Tuning an antibody Fv against a bacterial cytoplasmic protein

Our target is a cytoplasmic protein from the Bacteroidota/Chlorobiota group: MDKQILIDLVTKRMPFGKYKGKLLCDIPEHYLVWMHGQGFPEGKLGMWLHTLYEIRLNGLEDILRELRRNY

Here is the starting Fv, its heavy (HC) and light (LC) chains each numbered sequentially: VH: QVQLVQSGAEVKKPGSSVKVSCKASGGDFDGSVFSWVRQAPGQGLEYLGEVDPGLDDINYNKKFKGRVTITADKSTSTAYMELSSLRSEDTAVYYCARILYSDGGKLLYPFYWGQGTMVTVSS VL: DVVMTQSPLSLPVTLGQPASISCRSSQSLVTRSGFNHLNWFQQRPGQSPRRLIYKATNRDSGVPDRFSGSGSGTDFTLKISRVEAEDVGVYYCMQRTHSPSTFGQGTKLEIK

In silico complex, binder last:
């Protein structure tokens, strides 16, 4: 997994919707599941949200927690 | 309600630069992606790049090799595209386009176009 | 870059008859979520483009139901069930699954 993508998940903020302004990594899982079912946005935001979804699905949140301490 | 209004037509000499503006009204400026697309006379559509102001994220079509600079100004709700080192083949109508994010009950991503800006490059 | 190839490039159609436009991509447009970010745009003479179809099959708001999109992966089709005079223009497919976004060459629809 590209390290820059992981850094983006802990530094970029959701630009719209119910969780606008939250760090991407802080978006609740139920909202990610909802978005996944309807389709993530086109482009980079969609790639970031899908990557976050996969990290949570695979129980890999510790990677994000470690990076967050540095950013 | 959503409207994209672009700056007026320009006539430029080869080697110079042009900066086209795209003023957005309606919807959340930060909840958008602004794309730039051009169309040479009688030709098809060509993607230049885009900016996501809420993410501070910019992507370019590498065909232009750094001649394109795309920016956004949140305080004026305006996106910009600057093309440098102009050549006659850069003569085209330049469009801004907007994808507006929405999550009200359903994920919707409406797509809007500006009116276009004619840029003519001639000596 | 993903190459988008439209066929035909010129499409003369009798008023009231169906029309079909093909769009093929050099790479699969299916995202990891199973959606195809393939759009269809209509550009009437002298106007800005407007989106007709998104995610390959979904009609945009205000688009007449005589327009439909189909396909997945690399092969996509726009159909007009009964061509009307106002359908004259150029139709473009565009993919947004891969960066940079790319357009097909356009298909010019004319009434013969």

Every structure and outcome here is a computed prediction, judged at the interface rather than measured.

We begin with HC D56I + HC D57G. HC D56 grazes target K12, while HC D57 forms a salt bridge with K44 and rests against W48 (residues without a chain label are the target's). Predicted affinity falls sharply. The complex cannot be modelled reliably, so the missing charge pair is only a suspect.

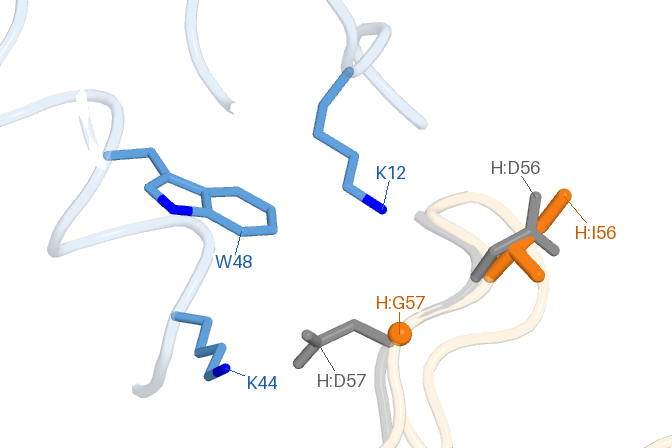
HC D56I + HC D57G near K12, K44 and W48, with old side chains gray, new ones orange and target residues blue. The close-ups each come from a single predicted structure, whose polar contacts are dashed; some don't hold up in repeat predictions, and the text doesn't count them.

Next, LC F35S removes a ring that lies against Q38 and G39. This mutant is a better predicted binder and becomes the running best. Serine makes no lasting contact, and LC K55 shifts its hydrogen bond from the Q38 backbone to that of F40. Neither clearly explains the gain.

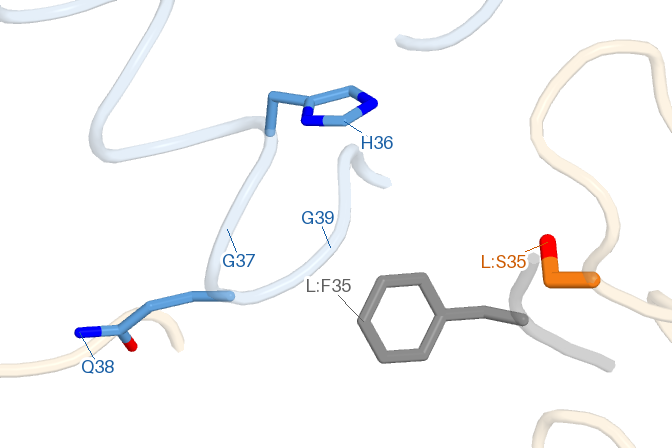
LC F35S beside Q38 and G39.

Now take HC G105S + HC L107V + LC S33N. The glycine skims W34 and Q38, and the serine touches H50. The leucine nestles among F16, W34, M35 and Q38, its backbone bonding to Q38. The combination is computed to be strongly unfavorable. Valine keeps only a Q38 contact, without the bond, and may be too short for this hydrophobic patch.

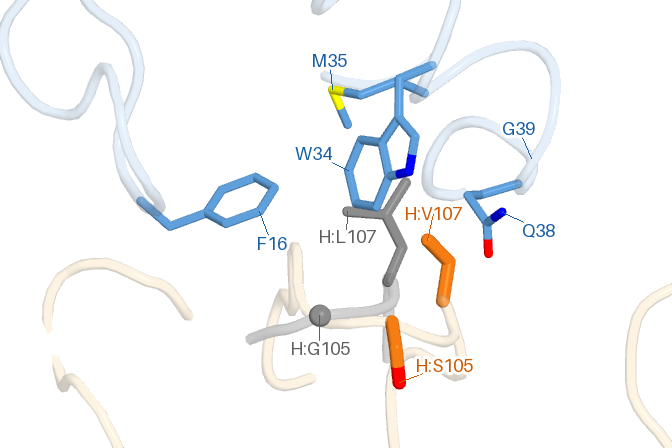
HC G105S + HC L107V near F16, W34, M35 and Q38.

HC D52F + LC S33D changes an aspartate with no steady partner and the serine against H50. Predicted affinity rises, and we carry both forward. The phenylalanine covers P15 and L45, while the new aspartate hydrogen-bonds to the F40 backbone. Buried nonpolar surface, the new bond or both could be responsible.

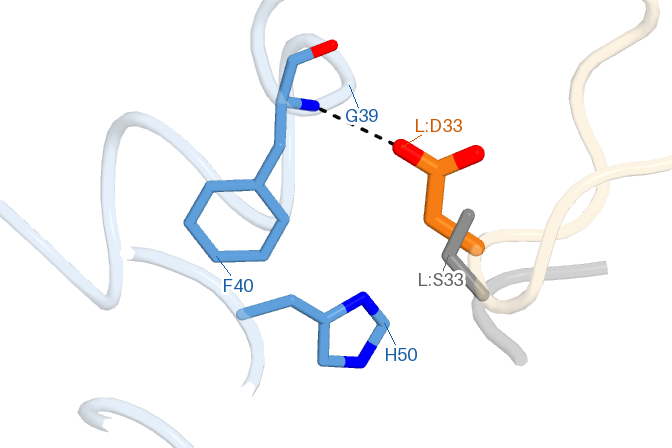
LC S33D near G39, F40 and H50.

Consider HC Y101F + LC R32T + LC D33G. The tyrosine leans on F16 and P41, and the aspartate bonds to F40. The arginine lies along H50, bonds to T51 and the M47 backbone, and pairs with E54. We expect a weaker binder. Phenylalanine keeps the ring contacts, but threonine offers just a bond to H50 and glycine releases F40, so the light chain probably bears the cost.

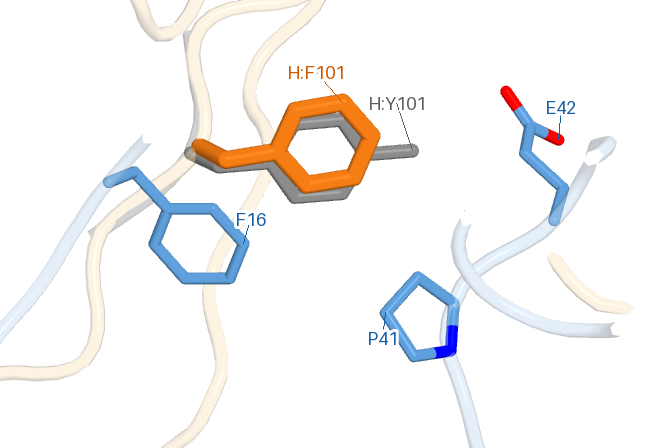
HC Y101F beside F16, P41 and E42.

LC D33L alone swaps that F40 partner for a nonpolar group of similar size. It is predicted to diminish binding. Leucine touches H36, F40 and H50, but the F40 bond goes, as does the one from LC R32 to M47. Packing apparently cannot repay those polar contacts.

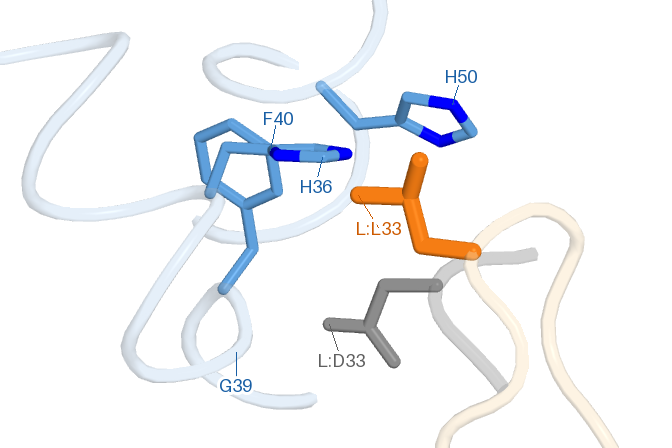
LC D33L among H36, F40 and H50.

In HC K106P + LC H37Y, the outgoing lysine brushes W34 and Q38, and the histidine meets E42. The result is a poorer predicted binder. Although tyrosine adds a bond to the F40 backbone, HC L107 loses F16, P41 and its Q38 bond. Proline may be distorting the loop beside it.

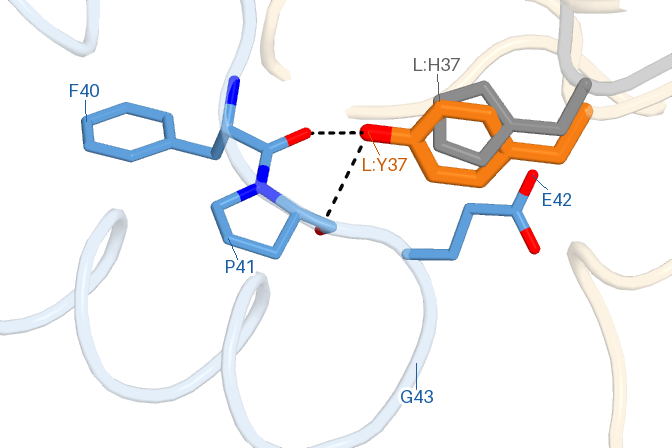
LC H37Y near F40, P41 and E42.

HC G31I + HC L55W enlarges a glycine grazing P15 and F16, and a leucine that sits against P15, L45 and W48 with its backbone bonded to K12. Predicted affinity drops steeply. No trustworthy pose emerges, and this pair alone cannot tell us which mutation is responsible.

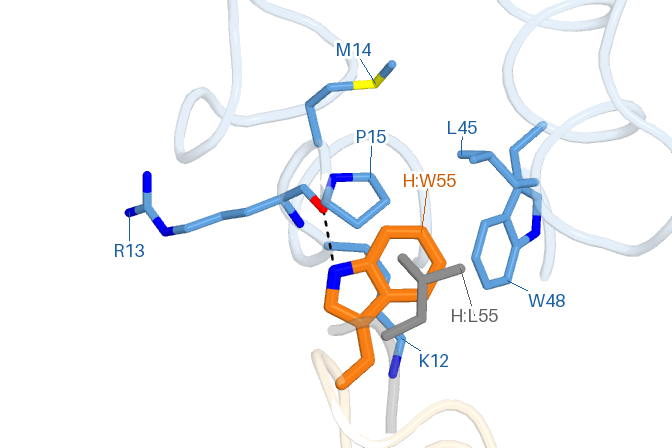
HC L55W near K12, P15, L45 and W48.

We turn to HC F52W + HC G54E + LC R96K. The phenylalanine covers P15 and L45, the glycine skims R13 and P15, and the arginine forms a salt bridge with E42. This set is computed to be unfavorable. Tryptophan adds F16 and glutamate meets P15, but HC L55 loses L45. Lysine keeps the charge without the bridge, suggesting that arginine's reach and shape matter.

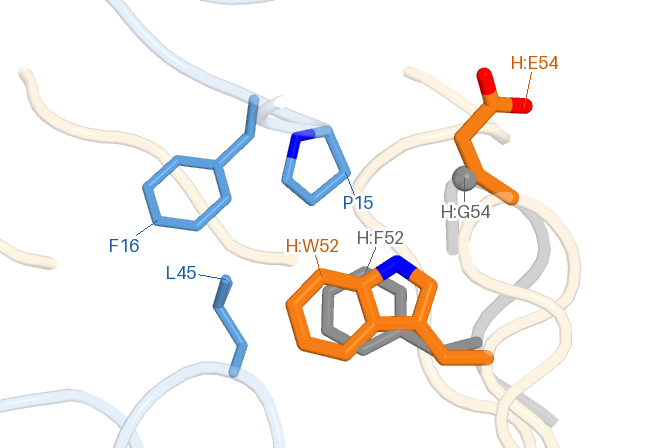
HC F52W + HC G54E beside P15, F16 and L45.

HC D30Y + HC I99G + LC R32Y replaces an aspartate paired with K20, an isoleucine just reaching E42, and the arginine holding T51 and E54. The mutant is expected to be a much weaker binder. Both salt bridges vanish, along with the bonds from HC L107 to Q38 and LC D33 to F40. LC Y32 finds G46, M47, H50 and the P41 backbone, seemingly poor compensation.

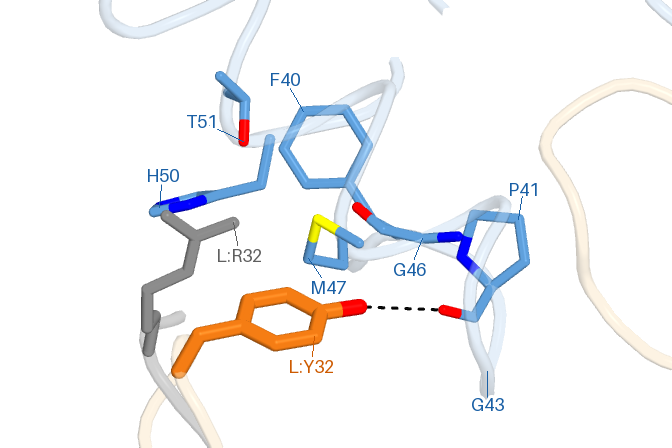
LC R32Y among P41, G46, M47 and H50.

HC D28E + HC Y109H lengthens another partner of K20 and replaces a tyrosine that grazes E42. Predicted affinity falls. The salt bridge survives and histidine reaches P41, but HC L107 loses P41, F16 and its Q38 bond. Unseating that leucine is again a plausible cause.

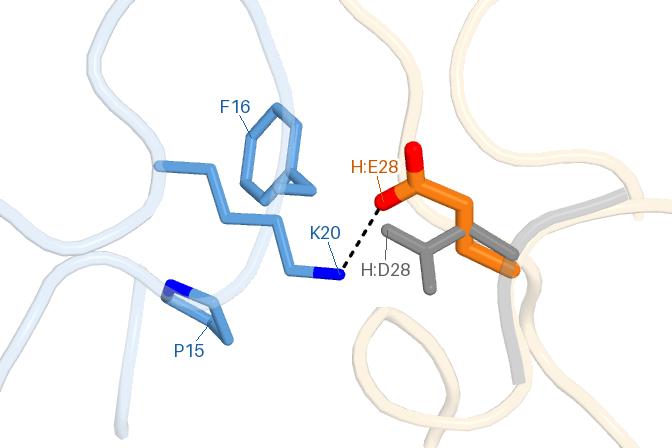
HC D28E near P15, F16 and K20.

Now comes HC Y101M + HC S102W + HC D103A. The tyrosine touches F16 and P41, and the serine brushes F16. The aspartate fits against G17, Y31 and W34, bonding to Y31 and the K18 backbone. This is a far poorer predicted binder. Tryptophan covers F16, G17 and W34, but methionine misses P41 and alanine holds nothing. HC L55 and HC L107 also lose their backbone bonds, so bulk seems no substitute for well-placed hydrogen bonds.

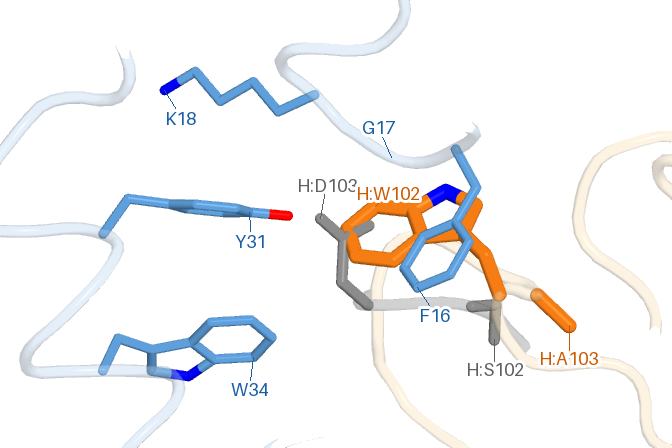
HC S102W + HC D103A near G17, K18, Y31 and W34, with the old binder overlaid on the new pose.

HC D57I + HC K106I + LC D33V removes the charges paired with K44, hovering near W34 and Q38, and bonded to F40, respectively. It is predicted to diminish binding greatly. HC I57 touches K44 and W48, and valine touches H50, but neither side chain can make the polar links it replaces, which likely matters.

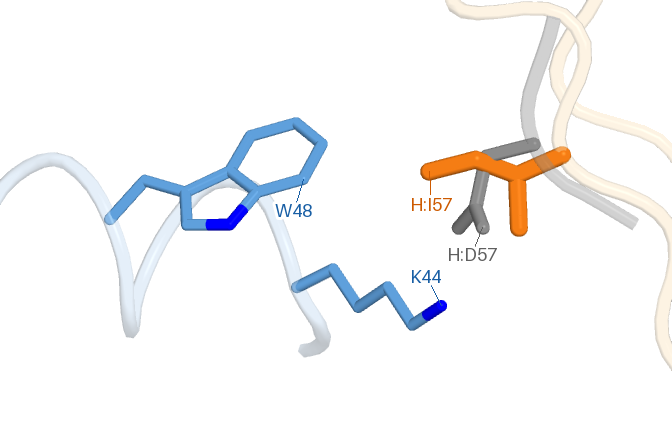
HC D57I beside K44 and W48.

HC I99Y + LC R32N + LC R96Y changes the isoleucine near E42 and the arginines paired with E54 and E42. Here predicted affinity falls a long way. Both tyrosines hydrogen-bond to E42, while asparagine merely skims H50 and LC D33 loses its F40 bond. Neutral donors appear to be poor replacements for these salt bridges.

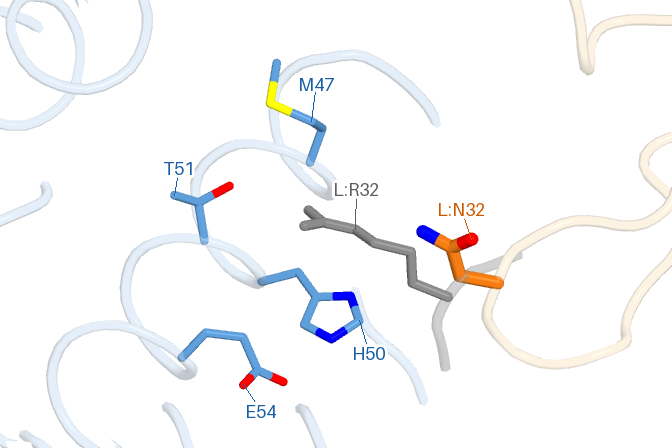
LC R32N near M47, H50, T51 and E54.

What about HC L55W by itself, replacing the leucine against P15, L45 and W48? Predicted affinity is essentially unchanged, and the running best stays. Tryptophan spreads over K12, L24, K44, L45 and W48 and bonds to the R13 backbone, perhaps offset by lost light-chain bonds to M47 and F40. The earlier steep drop therefore points to HC G31I, alone or in combination.

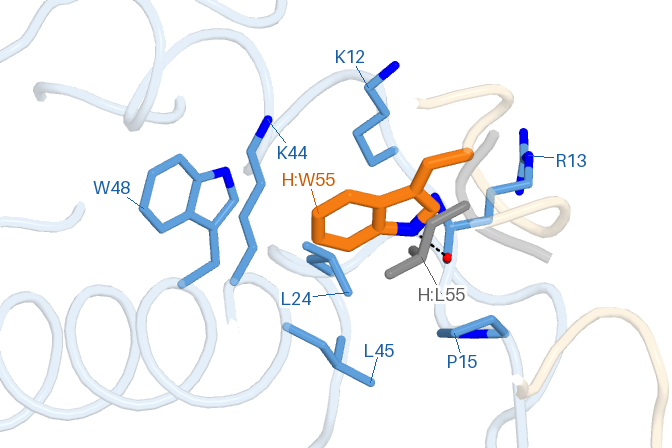
HC L55W among K12, R13, L24, K44, L45 and W48.

HC Y109S + HC F111W + LC S35F alters the tyrosine grazing E42 and two residues without steady contacts. The trio is predicted to boost binding and becomes the running best. The restored LC F35 lies against Q38 and G39, and HC L107 gains W34. Neither new heavy-chain residue holds the target, so they may act through loop shape. Since removing LC F35 helped earlier, we cannot simply credit its return.

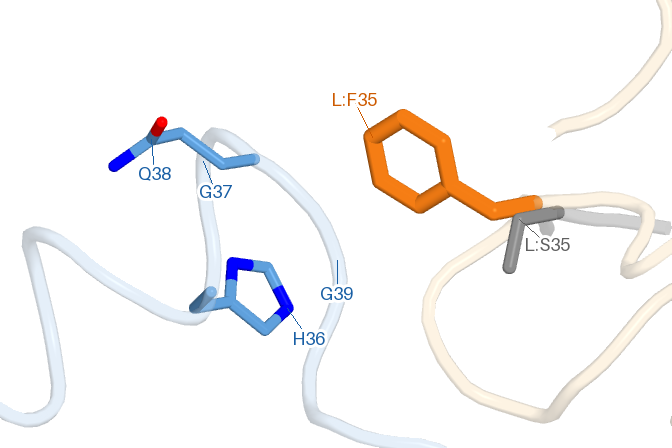
LC S35F beside Q38 and G39.

From there, HC Y101P + HC K106F + LC D33N replaces the ring on F16 and P41, the lysine near W34 and Q38, and the F40 partner. This is computed to be highly unfavorable. Proline keeps only F16, phenylalanine meets F16 and P41, and asparagine bonds to the H36 backbone instead. HC D103 loses Y31 and HC D30 loses its K20 bridge, possibly because proline reshapes the heavy-chain surface.

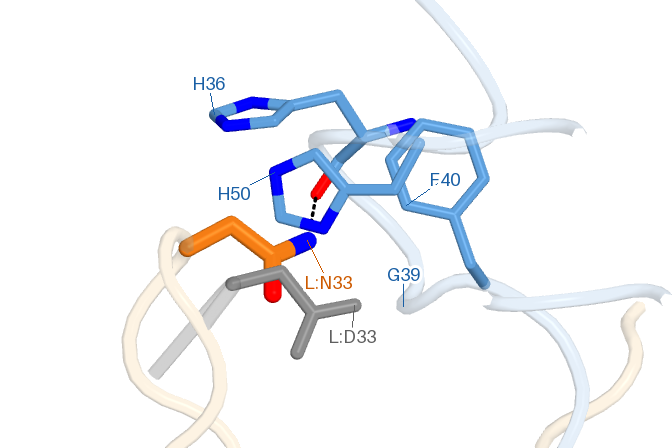
LC D33N near H36, F40 and H50.

HC D103N + HC L107V + LC R96N changes the aspartate bonded to K18 and Y31, the leucine among F16, W34, M35 and P41, and the arginine paired with E42. We expect a far weaker binder. HC N103 and HC V107 scarcely reach the target, and LC N96 hydrogen-bonds to E42 without a charge pair. Each loss may contribute.

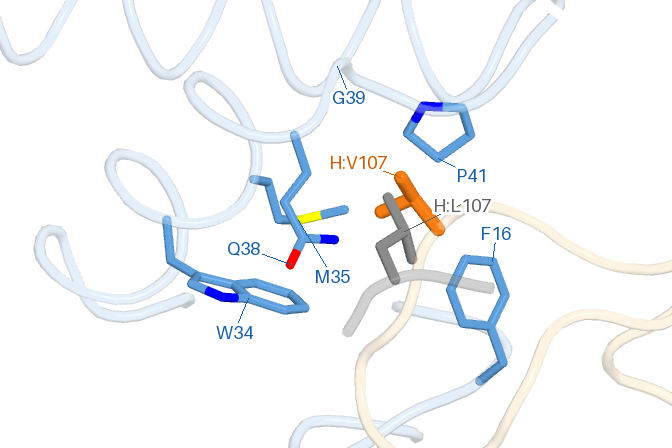
HC L107V near F16, W34, M35 and P41.

The best design overall is thus HC D52F + HC Y109S + HC F111W + LC S33D, a far better predicted binder than the start, with a confidently modelled interface: VH: QVQLVQSGAEVKKPGSSVKVSCKASGGDFDGSVFSWVRQAPGQGLEYLGEVFPGLDDINYNKKFKGRVTITADKSTSTAYMELSSLRSEDTAVYYCARILYSDGGKLLSPWYWGQGTMVTVSS VL: DVVMTQSPLSLPVTLGQPASISCRSSQSLVTRDGFNHLNWFQQRPGQSPRRLIYKATNRDSGVPDRFSGSGSGTDFTLKISRVEAEDVGVYYCMQRTHSPSTFGQGTKLEIK

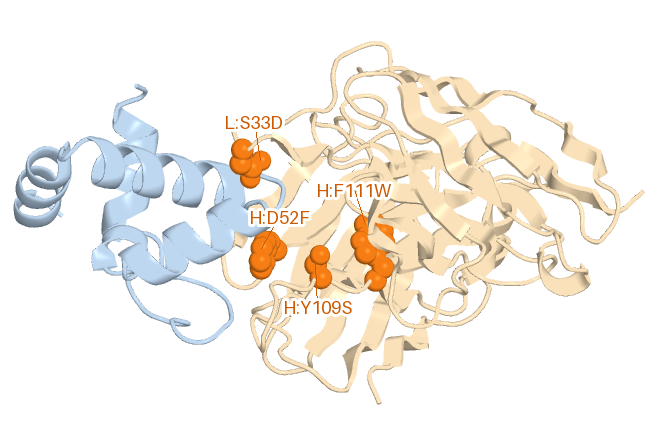
The final complex, with the target pale blue, the binder pale orange and side chains that differ from the start as orange spheres.

So what does this target want? The predictions favor hydrophobic side chains of fitting size: phenylalanine at HC 52 and leucine at HC 55 over P15 and L45, an aromatic ring at HC 101 against F16 and P41, and leucine at HC 107 reaching W34 and M35. Tryptophan is tolerated at HC 55 without a gain.

Around these, they favor arginines at LC 32 and LC 96 for E54 and E42, acids at HC 28, HC 30 and HC 57 for K20 and K44, and hydrogen-bonding aspartates at HC 103 and LC 33. They disfavor neutralizing those charges, shortening HC L107, putting proline in its loop or adding bulk at HC 31. Most of these lessons are inferred from combined mutations, while the preference for aspartate over leucine at LC 33 rests on a direct comparison.